Researcher: Which surface of the target, a DUF6916 domain-containing protein from Geobacteraceae, does this nanobody cover?

Target: MSEALTRSDFAGCLGSIFRVGPASDDQLELTLQQVSELTNCPGQESFSIILRGPAERLLQQGTYPFEHDRLGLQEIFIVPVARDKQGISYEAIFNRLVL

Starting nanobody: QVQLVESGGGLVQAGGSLRLSCAASGSISSFDNYGWYRQAPGKQRDFLAVINDDGDTVYADSVKGRFTISRDNAKNTAYLQMNSLKVEDTAVYYCAAFYIDPTYKSYWGQGTQVTVSS

Structure prediction before any mutation:
């Protein structure tokens, strides 16, 4: 049984906050800015999300244990893909087998 | 349809420099960001740098101070200046172009090989 989140789980949380970092006062807040449409191939589903963080603090590419009030603890691999004056955007891609 | 083409790769001695170019062609409405990434055989593709249309940049720690990303909006071209090259920098280097609005498709080049010899 998979505990992996679906596209719908993320779509229901648009605009919400994911937190990463030490449990005390160092946590970085990233806003769920977008959830892509689902892309289907035989036996596989794929979608992506965009998380938006502050401009002054870059998360290097990697997997982070994000905390979310509704979705719980989620290990998410993110890659920096954009920057503007207000923040840095990160993409995470989710692929799963559906047999 | 947009196409990205990298150039400027090749063989260089450790301590040397190379400048990579990424030319964007096709129906282009000016990308918000260009990025450079690399992948060595058997390894995960690594983020190197991103530059936005205002010239703001972010860099991976592994290349900060040695690599400089730039862009020429008139030419729809991004560059990666690589100095003080190390053998560990050997990889295929990929250019990518992104919009800040993620409903727009991102684009990737086919890559250019950089080989650093000792």
């Amino acid at each position: 049984m998979s505990e992996a989140l679906t596209r719908s789980d993320f779509a229901g949380c648009l605009g919400s906050i994911f937190r990463v970092g030490p449990a005390s006062d160092d946590q970085l807040e990233l806003t769920l800015q977008q959830v892509s449409e689902l892309t289907n191939c035989p036996g596989q589903e794929s979608f992506s999300i965009i998380l938006r963080g502050p401009a002054e603090r870059l998360l290097q590419q990697g997997t982070y244990p994000f905390e979310h009030d509704r979705l719980g603890l989620q290990e998410i691999f993110i890659v920096p893909v954009a920057r503007d004056k207000q923040g840095i955007s990160y993409e995470a891609i989710f692929n799963r087998l559906v047999l | 349809q947009v196409q990205l083409v990298e150039s400027g790769g090749g063989l260089v001695q450790a301590g040397g420099s190379l400048r990579l170019s990424c030319a964007a062609s096709g129906s282009i409405s000016s990308f918000d960001n260009y990025g450079w990434y690399r992948q060595a055989p058997g390894k995960q593709r690594d983020f190197l740098a991103v530059i936005n249309d205002d010239g703001d940049t972010v860099y991976a720690d592994s290349v900060k101070g040695r690599f400089t990303i730039s862009r020429d909006n008139a030419k729809n071209t991004a560059y990666l200046q690589m100095n003080s090259l190390k053998v560990e920098d050997t990889a295929v280097y990929y250019c990518a172009a992104f919009y800040i609005d993620p409903t727009y498709k991102s684009y990737w080049g086919q890559g250019t090989q950089v080989t650093v010899s000792s």

Modeller: It covers strand residues, chiefly between target F77 and R83, and a loop stretch around L58, Q60 and Q61, using both its CDR loops and its framework. Numbering is sequential along each chain, with no antibody scheme. All structures and outcomes here come from computational prediction, not measurement.

Researcher: In the nanobody's CDR3, D101 only grazes target Q34. What is the expected binding outcome of D101G?

Modeller: Probably much improved binding, so this variant becomes the incumbent, the design that further swaps build on. The G101 and Y104 backbones hydrogen-bond to target Q34, while I100 packs against target A82 and Y104 against V81. Glycine's flexibility may let the loop settle onto the strands.

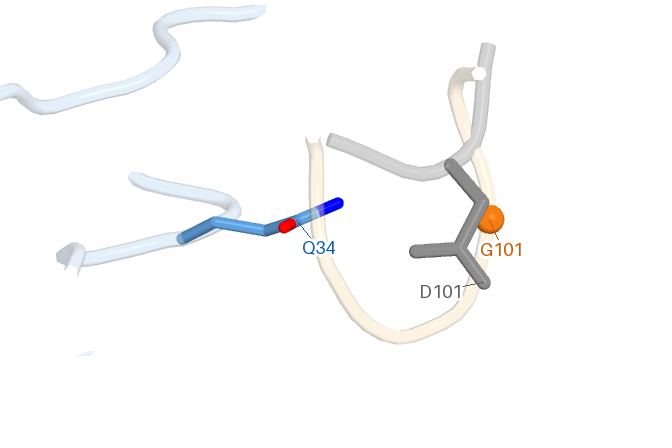
D101G near target Q34, with the old side chain gray, the new residue orange and the target blue. The close-ups each come from a single predicted structure, whose polar contacts are dashed; the text follows the consensus of the predictions, so the two can differ.

Researcher: N33, in CDR1, rests on target A82 and hydrogen-bonds to the R83 backbone. Is N33A predicted to be the better binder?

Modeller: No, predicted far worse, with no reliable placement on the target. Alanine's methyl group cannot make that hydrogen bond, which may explain the loss.

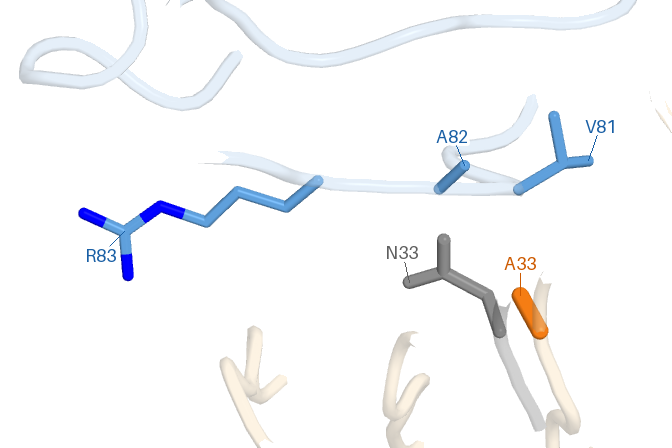
N33A beside target V81, A82 and R83.

Researcher: Y59, in CDR2, brushes target L58 and Q60. Is Y59S a predicted upgrade or downgrade?

Modeller: Neither; a sideways move, so Y59 stays. Serine's contact is just as faint, suggesting the ring contributes little.

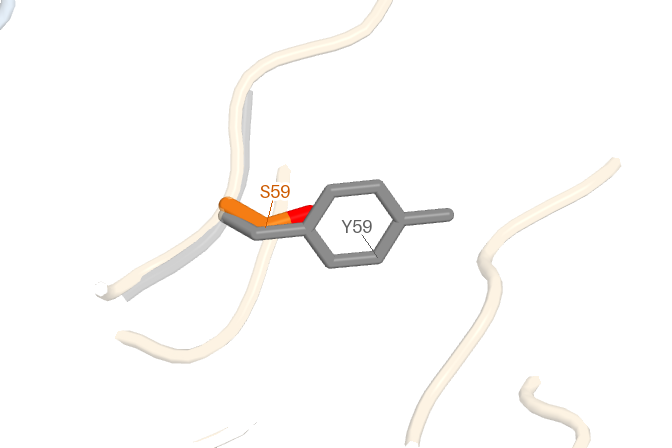
Y59S, with no target residue close enough to draw.

Researcher: F98, in CDR3, lies against target V81. What happens to binding with F98Y?

Modeller: It likely goes down, so F98 stays. Tyrosine still meets V81, but the I100 packing and G101 hydrogen bond disappear, and Y104 trades its packing on target V81 for packing and a hydrogen bond with S89. The added hydroxyl seems to shift the loop.

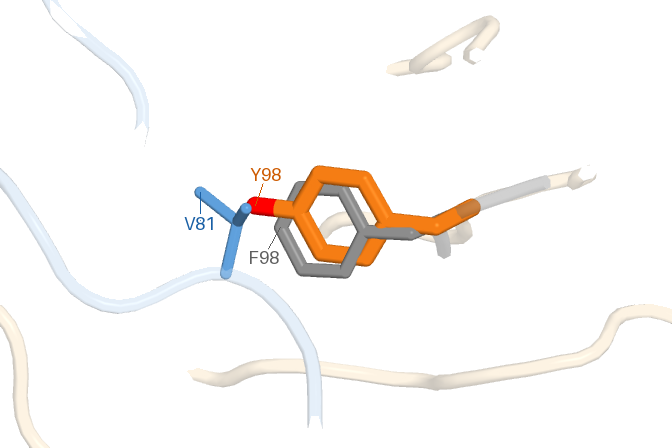
F98Y against target V81.

Researcher: Would N33R, replacing the asparagine that meets target A82 and R83, be expected to mature affinity?

Modeller: No, predicted affinity erodes sharply, and the binding pose is uncertain. Arginine can donate hydrogen bonds, but it is probably too long to reproduce asparagine's.

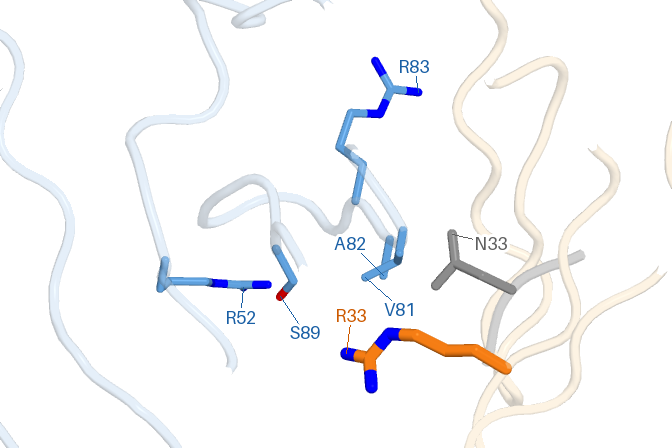
N33R with target R52, V81, A82, R83 and S89.

Researcher: Is Y59Q, at that light contact with target L58 and Q60, predicted to bind worse than the incumbent?

Modeller: No, it is equivalent, and the incumbent stands. Glutamine skims the same residues without its amide finding a target partner.

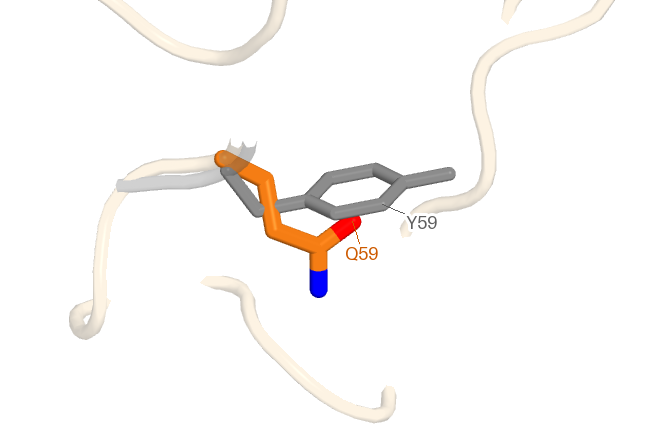
Y59Q, with no target residue within drawing range.

Researcher: What is expected of N33F, which puts a ring where asparagine bonds to the target's R83 backbone?

Modeller: Probably greatly diminished binding, and no dependable pose emerges. The ring is bulky and has no polar group to offer that backbone.

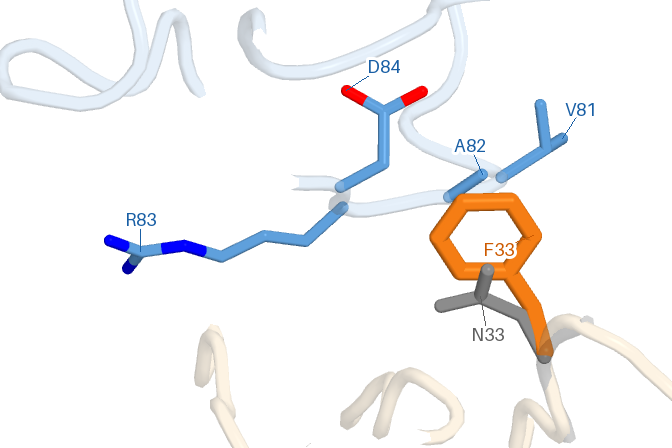
N33F laid onto the earlier design's pose, with target V81, A82, R83 and D84.

Researcher: T103, in CDR3, hardly reaches target Q34. Is T103I predicted to bind better?

Modeller: No, predicted comparable, so T103 remains. Isoleucine reaches Q34 just as lightly, apparently finding nothing to bury its extra nonpolar surface against.

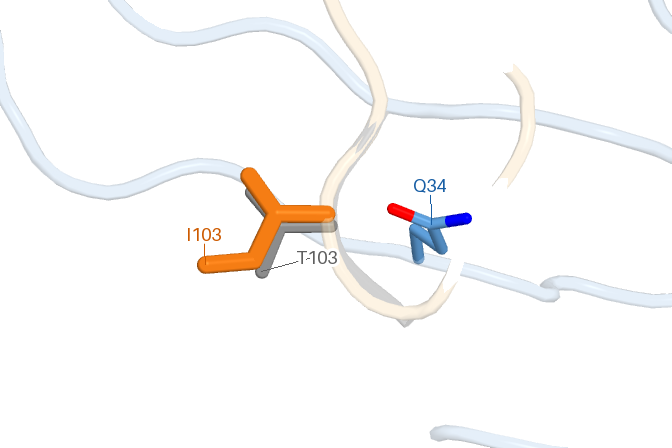
T103I near target Q34.

Researcher: N33L keeps roughly the shape of the asparagine lying on target A82 and R83. Is it a predicted upgrade or downgrade?

Modeller: A large downgrade, again without a trustworthy pose, so N33 stays. Since similar size is not enough, the likeliest requirement is a short polar side chain that can bond to the backbone.

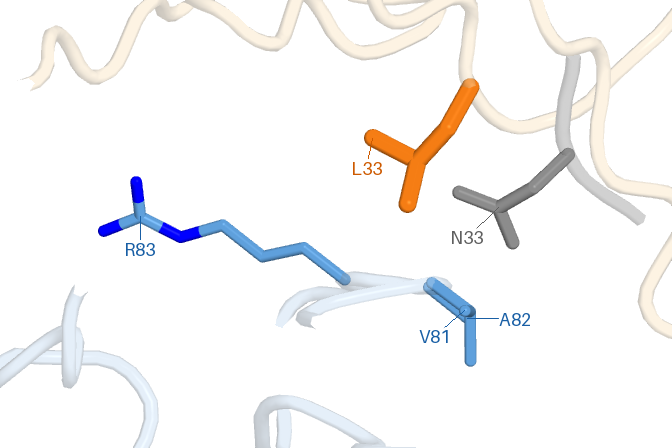
N33L beside target V81, A82 and R83.

Researcher: What happens to binding when Y59R puts a charge at the faint contact with target L58 and Q60?

Modeller: It likely stays put, as does the incumbent. Arginine remains peripheral. Framework Q44 gains a hydrogen bond to target Q61, with no evident benefit.

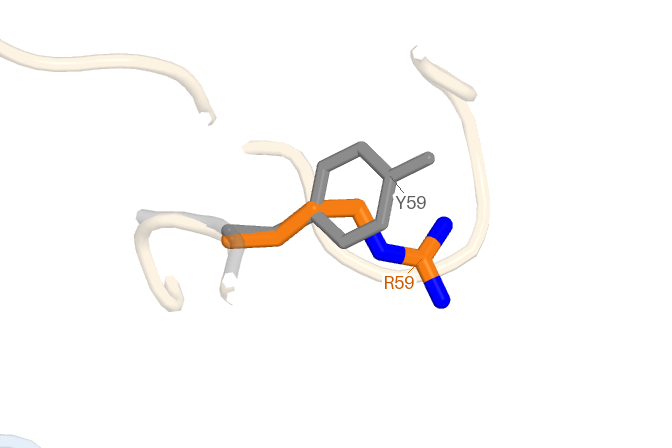
Y59R, with no target residue near enough to show.

Researcher: In the incumbent, CDR3's P102 only grazes target Q34. Would P102D be expected to mature affinity?

Modeller: No, predicted affinity stays flat, and the swap is dropped. Aspartate also grazes Q34, and I100 loses its packing on target A82. Proline's rigid ring appears dispensable.

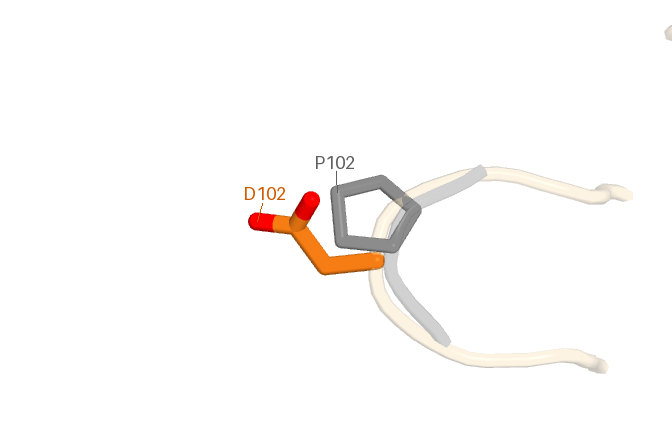
P102D, with no target residue close enough to draw.

Researcher: Is P102G, at the same slight contact with target Q34, predicted to bind worse than the incumbent?

Modeller: No, it is predicted better and becomes the incumbent, carrying D101G with it. The backbone hydrogen bond to Q34 moves from G101 to G102, and I100 gains packing on target S89. Aspartate gave no such gain, so the likely cause is glycine's particular freedom to bend, beyond simply removing proline.

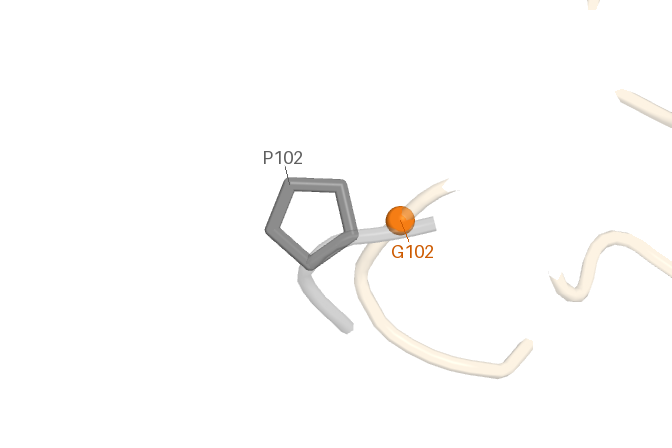
P102G, with no target residue within drawing range.

Researcher: T57, in CDR2, hydrogen-bonds through its backbone to target R83. What is the expected outcome of T57Y?

Modeller: Probably unchanged binding, so T57 stays. The backbone bond survives. D56 gains packing on target D84 and a salt bridge to K85, and I100 meets target I50, but V58 leaves target I88. These changes may offset one another.

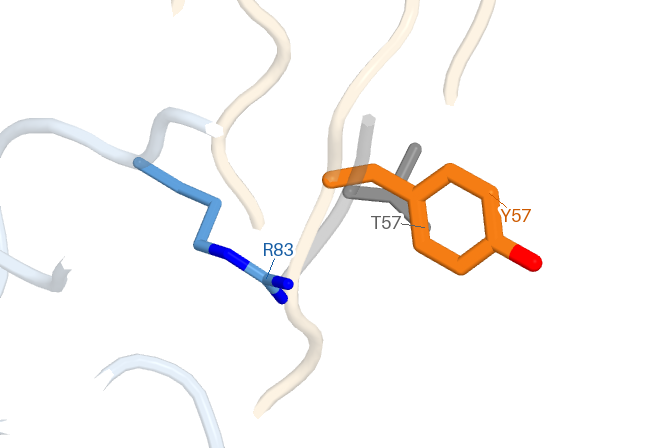
T57Y beside target R83.

Researcher: Is Y59N predicted to bind better than the tyrosine that skims target L58 and Q60?

Modeller: No, predicted comparable, and it is not kept. Asparagine skims them too, while framework D46 loses a hydrogen bond to target Q61 at no apparent cost. Position 59 seems too marginal for its chemistry to matter.

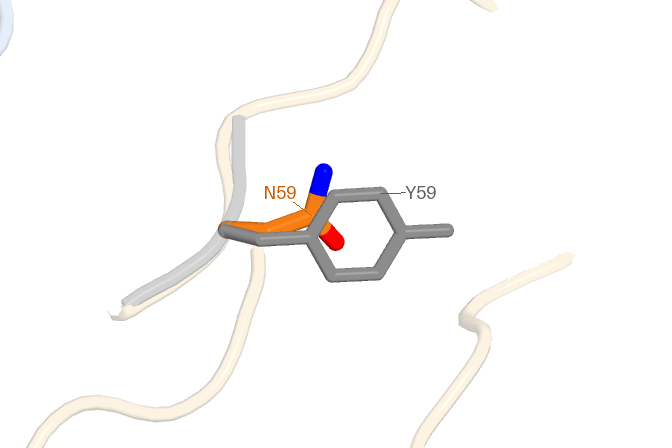
Y59N, with no target residue near enough to show.

Researcher: T57G removes the side chain from the residue whose backbone bonds to target R83. Predicted upgrade or downgrade?

Modeller: Neither, and the incumbent holds. Glycine only brushes R83, N52 loses its hydrogen bond to the R83 backbone, and V58 comes off target I88. The contacts do not explain why these losses cost so little.

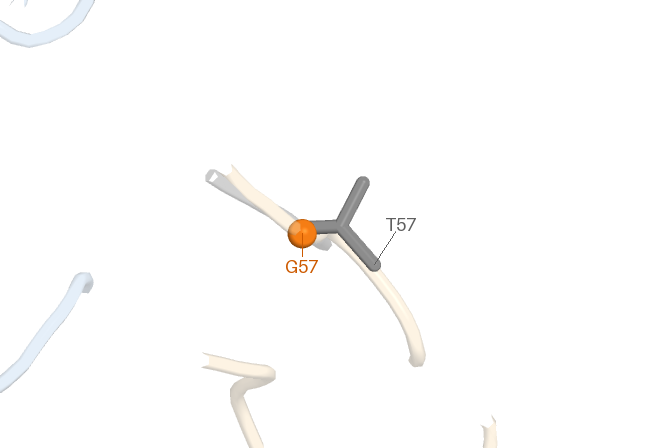
T57G, with no target residue close enough to draw.

Researcher: What happens to binding with T103V, where threonine barely reaches target Q34?

Modeller: It likely stays put, so T103 is retained. Valine has nearly the same shape and equally slight contact, suggesting that the hydroxyl does little for binding.

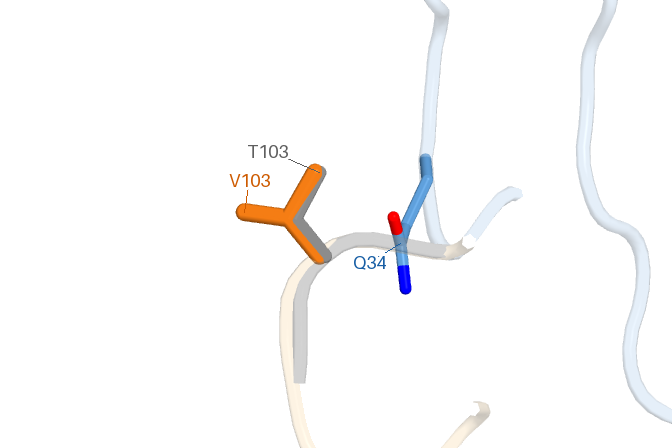
T103V near target Q34.

Researcher: Y104, in CDR3, packs against target I50, V81 and E91, and its backbone bonds to Q34. Would Y104F be expected to mature affinity?

Modeller: No, predicted affinity stays flat, and Y104 remains. Phenylalanine preserves all those contacts, so the hydroxyl looks unnecessary.

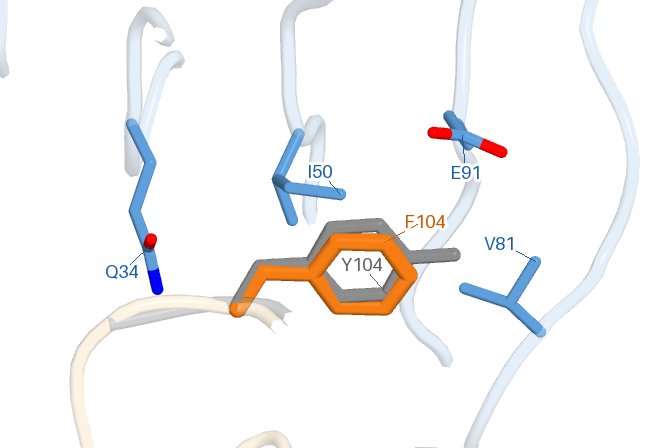
Y104F with target Q34, I50, V81 and E91.

Researcher: Y104N replaces the ring lying on target I50, V81 and E91 with an amide. Is it predicted to bind worse than the incumbent?

Modeller: Yes, far worse, so it is set aside. Asparagine hydrogen-bonds to target Q34 but loses the ring's packing. Also gone are I100's contact with target S89, G102's bond to Q34 and D46's bond to Q61. The ring probably anchors CDR3 on a largely nonpolar patch.

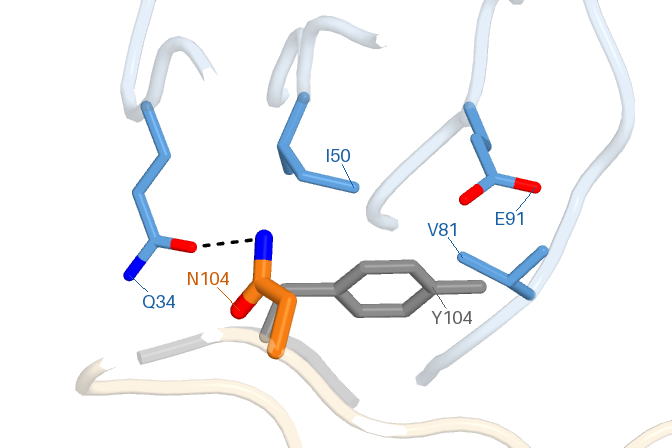
Y104N with target Q34, I50, V81 and E91.

Researcher: N52, in CDR2, lies against target R83 and hydrogen-bonds to its backbone. What is the expected outcome of N52F?

Modeller: Probably greatly diminished binding, with no credible pose, so N52 stays. T57G lost that hydrogen bond without a clear penalty, so crowding by the ring may be the bigger problem.

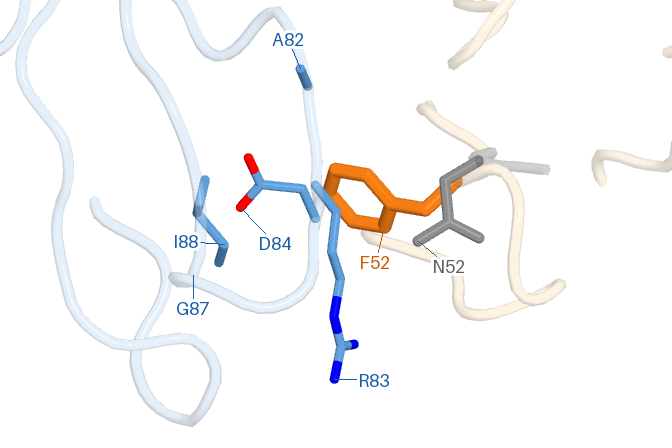
N52F laid onto the earlier design's pose, with target A82, R83, D84, G87 and I88.

Researcher: Which design comes out best overall?

Modeller: The one with D101G and P102G, which has a confidently modelled interface and is predicted to bind far better than the start.

Final nanobody: QVQLVESGGGLVQAGGSLRLSCAASGSISSFDNYGWYRQAPGKQRDFLAVINDDGDTVYADSVKGRFTISRDNAKNTAYLQMNSLKVEDTAVYYCAAFYIGGTYKSYWGQGTQVTVSS

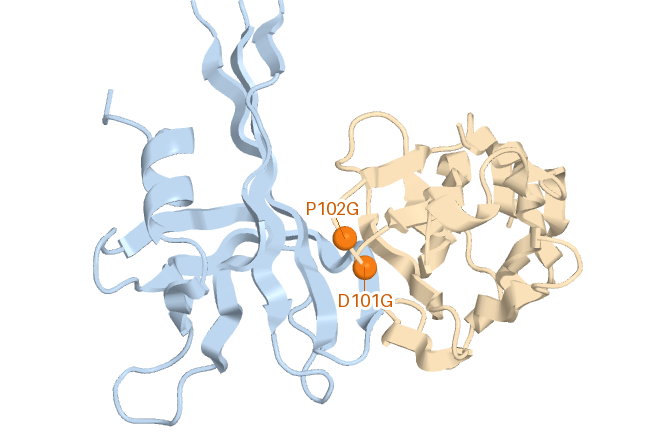
The final complex, with the target pale blue, the binder pale orange and the positions changed from the start as orange spheres.

Researcher: What does this target want from a binder?

Modeller: The predictions favor short polar side chains beside the target's R83 backbone: asparagine at binder positions 33 and 52. They favor phenylalanine at 98 against target V81, and tyrosine or phenylalanine at 104 over target I50, V81 and E91. Glycines at 101 and 102 appear to let CDR3 offer its backbone to target Q34.

The modelled interface also rests on binder Y37 against target V79 and P80, F47 against Q61 and P80, V50 against V81 and A82, and D61 against Q60, though none of these is varied. Binder positions 57, 59 and 103 tolerate the swaps tried without gaining from them. The predictions argue against replacing N33, adding a bulky ring at 52, adding a hydroxyl at 98, or trading the ring at 104 for a small polar side chain.